Biochemist: The target is an HPt domain-containing protein from Desulfonatronospira: MDKSQAYLENLDKIFSGDKALILKACQSFIKHSKTYMEIIHEAHRHKNGPELKRIAHSFKASFVMFGDADAQNAACDLEKIGADDKWDNCATKIKNFNDQLQNSIYHIQKILDSKFESI

The starting nanobody, numbered sequentially along its chain, is: QVQLVESGGGVVQAGGSLRLSCAASGSIDDILIMAWYRQAPGNVRRLVAAIFAEDDDTNYEDSVRGRFTISRDNAENTVSLQMNSLKPEDTAIYYCNVVWLDDAIDRVKMSWGQGTQVTVSS

This is the structural model for those sequences.
């Protein structure tokens, strides 16, 4: 199953098929992703655990909505770094998270470009 | 986890106004979206308005845009629906809805209120 279609099926289940709300949720994800990634980099630079935890938690909620376990796990890794204040592998975890995020952005953008009306 | 208490429904003449309120209690830090739905007699439940907890961005059904305003009280996790210029076609049971993350099981869930009747007479 195409990942964009899988995301759409999970969103459809959550929002009971309301197409406008699904599209709005997708738009919100795209809108915030760039800014939130900048915040993650700043939190790493300054060792701001509470801020890293907060942003990672917000992304986790999105990935749970999409049904994306790999992206969810990557967000959980960052959330744990922020909660535990243990930064040993943070750069590596941020790289993995960004790879997952870019893949998710690609698939959410495909949903938006289709203006998916059949959900 | 999340409990919803609705208020503000009633009977009003066409052209009048009502304000619905819904207080969410429980695990309030994980609320993602708060919304109002309505169900007219013989019809399915449909979205009226939604507000996103992250940035207070809103979404409205076309038939209520400009007449209804959804808002959120940050301090109380309360969502309200101000309904102005009411029409007989707005007559329905209005339901509060919350989309929230259950961190214990990593699942996104919906919770629903019991509904409040709004009746607009001509």
């Amino acid at each position: 199953m195409d990942k964009s279609q899988a995301y759409l099926e999970n969103l459809d289940k959550i929002f009971s098929g309301d197409k406008a709300l699904i599209l709005k949720a997708c738009q919100s994800f795209i809108k915030h992703s760039k800014t939130y990634m900048e915040i993650i980099h700043e939190a790493h630079r300054h060792k701001n655990g509470p801020e890293l935890k907060r942003i990672a938690h917000s992304f986790k909620a999105s990935f749970v909505m999409f049904g994306d376990a790999d992206a969810q796990n990557a967000a959980c890794d960052l959330e744990k770094i922020g909660a535990d204040d243990k930064w040993d592998n943070c750069a590596t975890k941020i790289k993995n998270f960004n790879d997952q995020l870019q893949n998710s952005i690609y698939h959410i953008q495909k949903i938006l470009d289709s203006k998916f009306e059949s959900i | 986890q999340v409990q919803l208490v609705e208020s503000g429904g009633g009977v009003v003449q066409a052209g009048g106004s009502l304000r619905l309120s819904c207080a969410a209690s429980g695990s309030i830090d994980d609320i993602l979206i708060m919304a109002w739905y309505r169900q007219a007699p013989g019809n399915v439940r449909r979205l009226v308005a939604a507000i996103f907890a992250e940035d207070d961005d809103t979404n409205y059904e076309d038939s209520v845009r400009g007449r209804f305003t959804i808002s959120r009280d940050n301090a109380e996790n309360t969502v309200s629906l101000q309904m102005n210029s009411l029409k007989p076609e707005d007559t329905a049971i209005y339901y509060c809805n919350v989309v929230w993350l259950d961190d214990a099981i990593d699942r996104v869930k919906m919770s629903w209120g019991q509904g409040t009747q709004v009746t607009v007479s001509s």

Structural biologist: All structures and binding changes here are computed predictions, with no measurement to confirm them.

Biochemist: What does the first mutant, F52L with D106G, do?

Structural biologist: In the binder's CDR2, F52 lies against the target's L21, K24 and A25, while D106 in CDR3 forms a salt bridge with target K60 and a hydrogen bond with Q72. The pair is computed to be neutral, so the start remains the running best. L52 keeps only K24, and G106 loses the polar links. Binder A50 now meets L21, perhaps compensating.

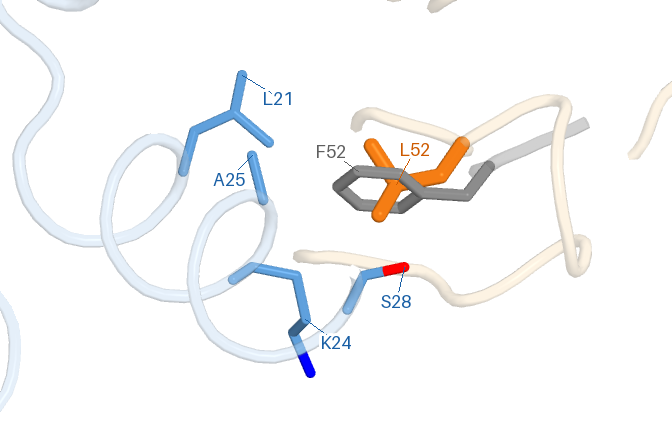
F52L beside target L21, K24, A25 and S28, with the old side chain gray, the new one orange and target residues blue. Throughout, dashed lines are the polar contacts of just the one model drawn; the text goes by what most predictions agree on, which may be fewer bonds.

Biochemist: What about L32M and M110K?

Structural biologist: L32 in CDR1 touches target A61, and M110 in CDR3 rests on I14 and F15. This mutant is computed to be favorable and becomes the running best. M32 extends to target M65, while K110 hydrogen-bonds to S16 and the I14 backbone. Either the longer hydrophobic reach or the new polar bonds could be responsible.

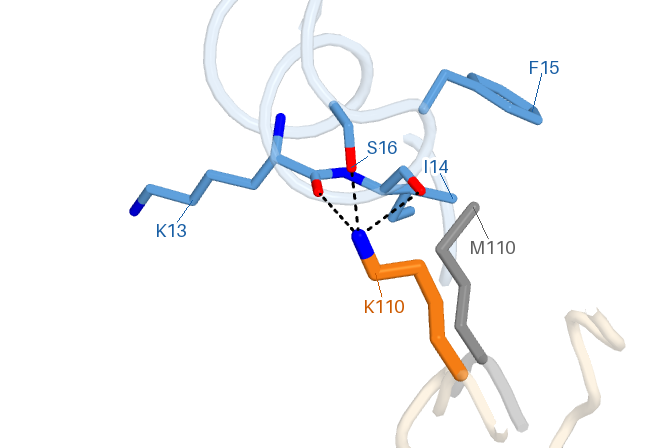
M110K near target K13, I14, F15 and S16.

Biochemist: With those carried forward, how do I33Y and D57Y fare?

Structural biologist: I33 in CDR1 sits against target F15, and D57 in CDR2 pairs with K24's charge. The change is computed to be strongly unfavorable. Y33 adds target L21, but Y57 meets K24 without a salt bridge, and framework L47 loses target D18. The ring at 33 may be too bulky, or the lost charge may matter.

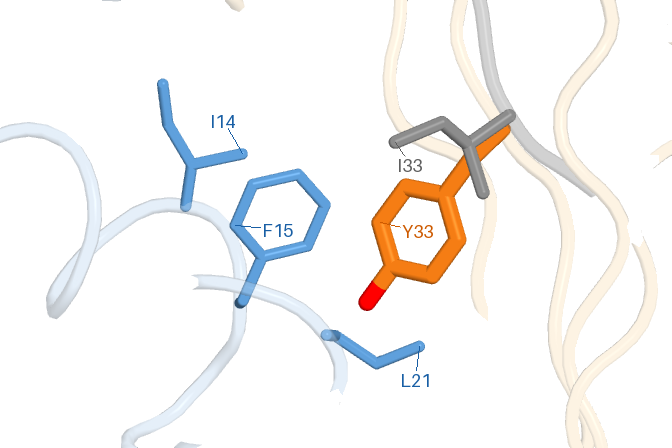
I33Y with target I14, F15 and L21.

Biochemist: And L101R with D103S, in CDR3?

Structural biologist: L101 covers target A61 and V64, and D103 makes a salt bridge to K60. Here the computed effect is very unfavorable. R101 hydrogen-bonds to target H57 but leaves V64 and approaches K60, while S103 holds no lasting contact. Bringing positive charge toward a lysine while removing its acidic partner probably hurts.

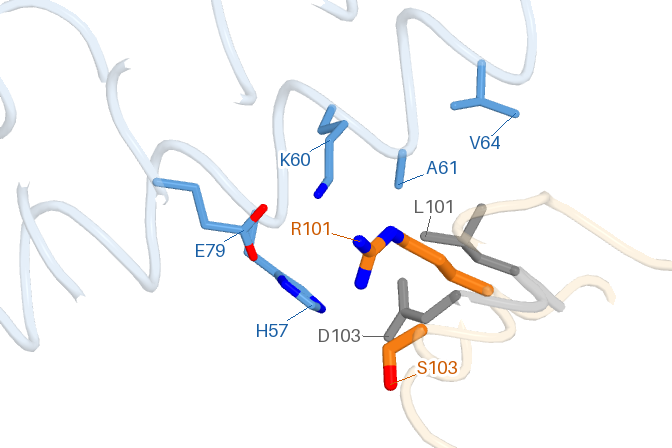
L101R and D103S among target H57, K60, A61, V64 and E79.

Biochemist: What happens with I33V and V99I?

Structural biologist: I33 touches target F15, and V99 in CDR3 touches I14. Together the edits are computed to be favorable, giving a new running best. V33 retains F15, and I99 reaches both I14 and F15, so moving a methyl group between them may improve the hydrophobic fit. Binder T58 and N59 also gain target K24 and L21, respectively, although K110 lets go of I14.

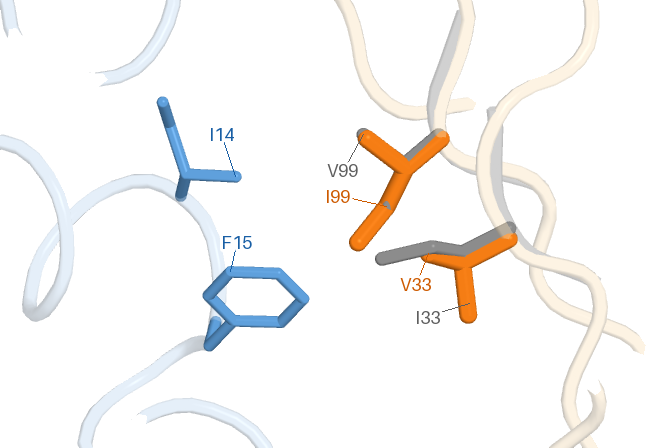
V99I and I33V beside target I14 and F15.

Biochemist: Building on that, what of D30E and E54S?

Structural biologist: D30 in CDR1 now only grazes target H57. E54 in CDR2 lies along Y36 and hydrogen-bonds to it and S58. The mutant is computed to be unfavorable. E30 gains a hydrogen bond to H57, but S54 loses S58, meeting H32 and holding Y36 through a backbone bond. Serine may be too short to replace glutamate.

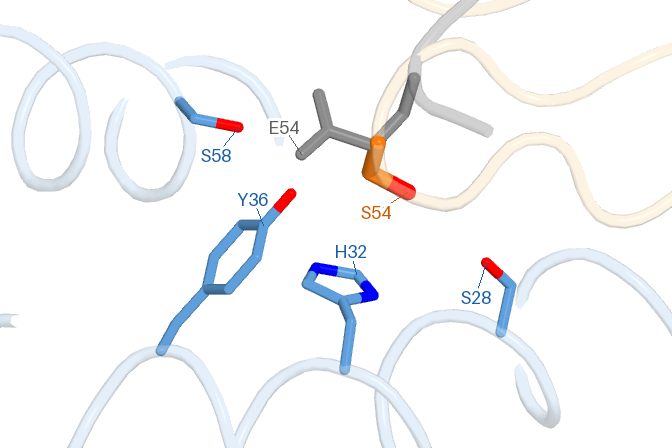
E54S near target S28, H32, Y36 and S58.

Biochemist: Suppose those positions take D30P and E54A.

Structural biologist: Again D30 skims target H57, while E54 bonds to Y36 and S58. This combination is computed to be highly unfavorable. P30 rests against H57, and A54 merely brushes H32 and Y36. The missing hydrogen bonds are a plausible cause, though proline could also strain CDR1.

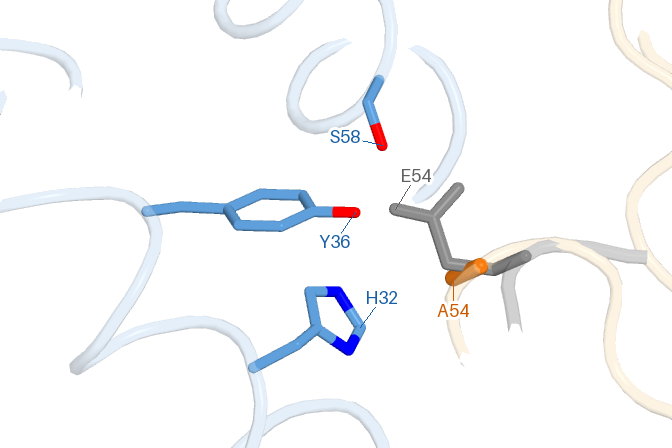
E54A with target H32, Y36 and S58.

Biochemist: How about F52Y and E54L?

Structural biologist: F52 spans target L21, K24 and A25, and E54 links Y36 and S58. Their replacement is computed to be sharply unfavorable. Y52 keeps its neighbors and bonds to the L21 backbone, while L54 stays on Y36 but loses S58. Binder A50, T58 and N59 lose contacts too, suggesting that CDR2 seats less well.

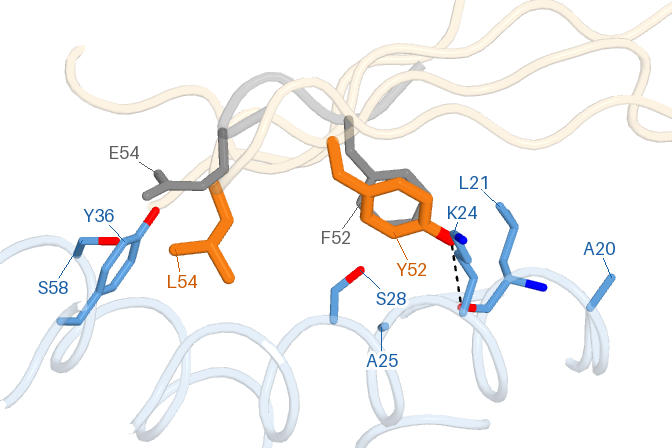
F52Y and E54L against target L21, K24, A25, Y36 and S58.

Biochemist: What do T58V and L101Y do?

Structural biologist: T58 in CDR2 hydrogen-bonds through its backbone to target K24, and L101 contacts A61 and V64. Computed binding is essentially unchanged, so neither edit is kept. Y101 spreads onto H57 and K60 as well, but V58 loses the bond and binder D106 loses its salt bridge. Gains and losses may cancel.

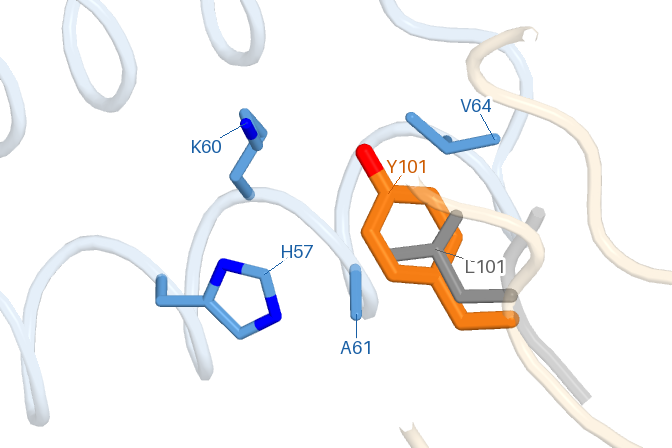
L101Y over target H57, K60, A61 and V64.

Biochemist: And D106H with V108L?

Structural biologist: D106 pairs with target K60, while V108 in CDR3 nestles among I14, V64 and M65. The result is computed to be neutral. H106 trades the salt bridge for a hydrogen bond to Q72, and L108 keeps the same partners. That hydrophobic patch seems to accept a larger side chain.

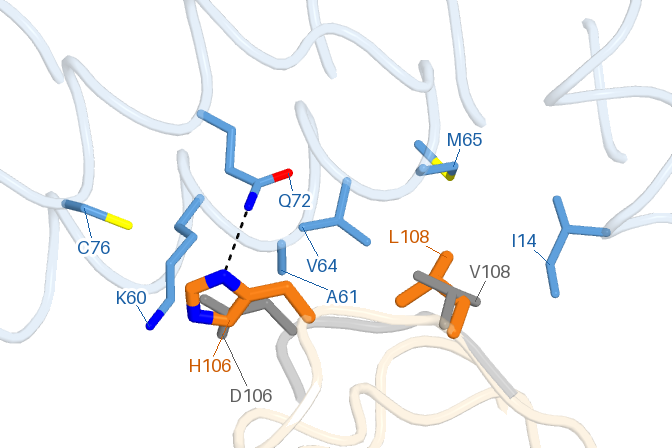
V108L and D106H near target I14, K60, V64, M65 and Q72.

Biochemist: What if F52L accompanies E54A?

Structural biologist: F52 covers target L21, K24 and A25, with E54 bonded to Y36 and S58. This pairing is computed to be unfavorable. L52 retains just K24, and A54 only skims S28. Since F52L appeared in a neutral mutant earlier, losing glutamate's bonds is the likelier cause.

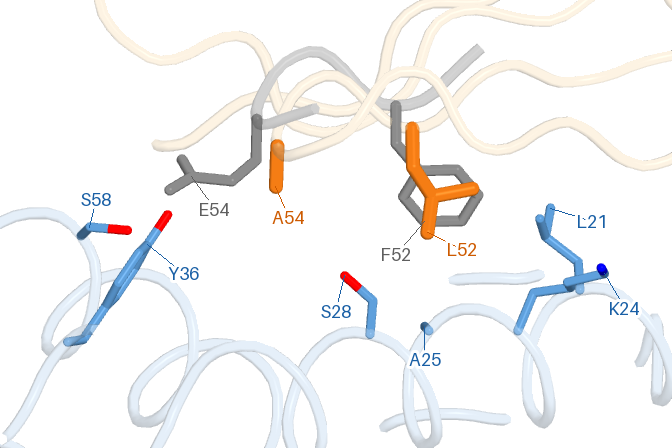
F52L and E54A with target L21, K24, A25, Y36 and S58.

Biochemist: How do D55T and R107P turn out?

Structural biologist: D55 in CDR2 leans on target H32, and R107 in CDR3 hardly reaches V64. The computed change is strongly unfavorable. T55 keeps H32 and bonds to S28, while P107 stays peripheral. However, binder D57 and D106 lose their salt bridges to K24 and K60, perhaps because the loops shift.

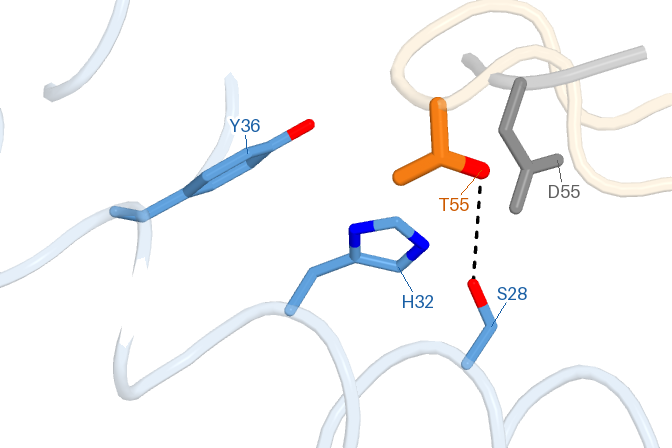
D55T beside target S28, H32 and Y36.

Biochemist: What about D30R and V33L?

Structural biologist: D30 has only glancing contact with target H57, and V33 touches F15. These edits are computed to make little difference. R30 hydrogen-bonds to H57 and S58, while L33 exchanges F15 for L21. The contacts don't explain why the added bonds bring no net gain.

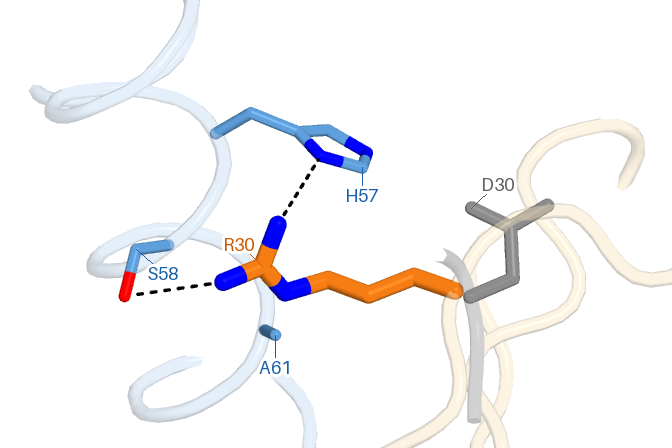
D30R near target H57, S58 and A61.

Biochemist: And D57Y with V108I?

Structural biologist: D57 forms a salt bridge with target K24, and V108 meets I14, V64 and M65. The mutant is computed to be neutral. I108 preserves those contacts, Y57 lies against K24, and binder D55 takes over the salt bridge. That points toward I33Y as the earlier problem, although the backgrounds differ.

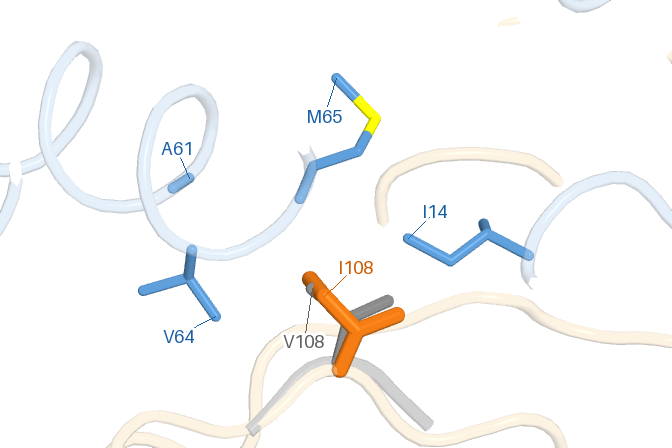
V108I among target I14, A61, V64 and M65.

Biochemist: What happens when D103A accompanies V108I?

Structural biologist: D103 now just brushes target H57 and K60, while V108 sits on I14, V64 and M65. No appreciable change is computed. A103 grazes H57, and I108 keeps valine's partners. In this background, the acid at 103 appears dispensable.

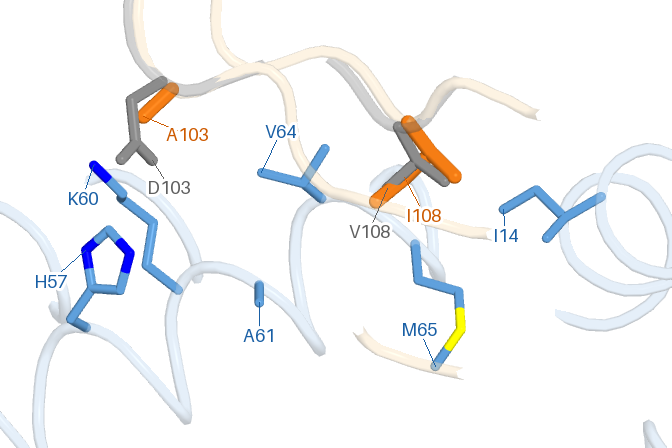
V108I and D103A with target I14, H57, K60, V64 and M65.

Biochemist: How do A50E and F52G fare?

Structural biologist: Both CDR2 residues touch target L21, and F52 also meets K24 and A25. This mutant is computed to be severely unfavorable. No reliable bound arrangement emerges, so its contacts are unknown. Placing a charge beside leucine while deleting the ring plausibly disrupts the hydrophobic surface.

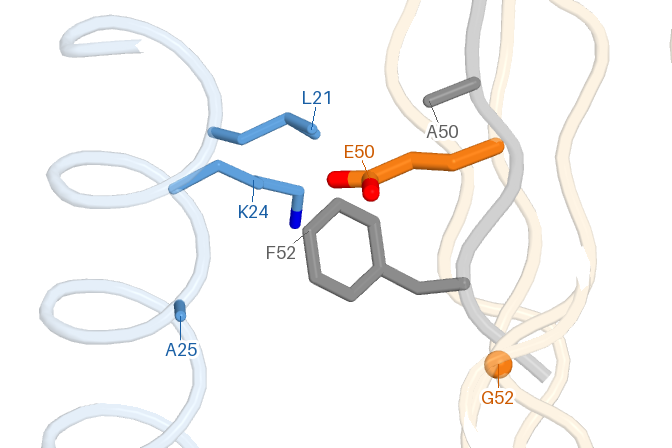
F52G and A50E by target L21, K24 and A25.

Biochemist: Which design is best overall?

Structural biologist: The one carrying L32M, I33V, V99I and M110K, which is computed to be far more favorable than the start, with a confidently predicted interface: QVQLVESGGGVVQAGGSLRLSCAASGSIDDIMVMAWYRQAPGNVRRLVAAIFAEDDDTNYEDSVRGRFTISRDNAENTVSLQMNSLKPEDTAIYYCNVIWLDDAIDRVKKSWGQGTQVTVSS

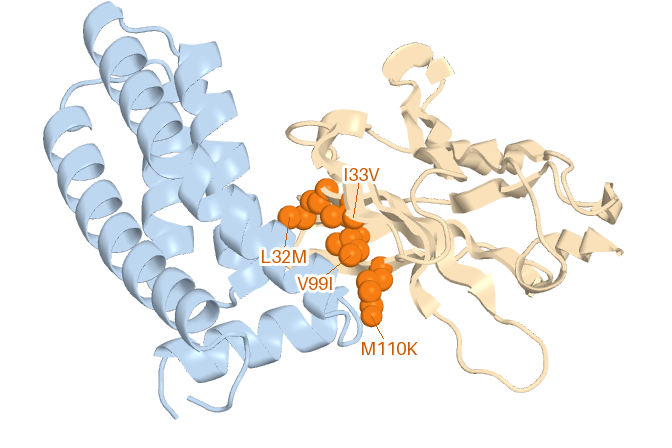
The final complex, with the target pale blue, the binder pale orange and side chains differing from the start as orange spheres.

Biochemist: What does this target want from a binder?

Structural biologist: The predictions favor hydrophobic cover for the target's I14, F15, A61, V64 and M65, supplied by binder M32, V33, I99, L101 and V108. Aliphatic side chains suit 33 and 108, and tyrosine seems tolerated at 101. Around target L21, they favor a small residue at binder 50 and a substantial hydrophobic one at 52.

Among polar contacts, they favor binder E54 bonding to target Y36 and S58, K110 reaching S16 and the nearby backbone, and a CDR2 acid facing K24. Binder 103 and 106 look more forgiving.

They argue against replacing E54, placing positive charge at 101 near target K60, a bulky ring at 33, proline at 30 or 107, and charge at 50 with glycine at 52. Because every edit comes paired, each individual preference remains an inference.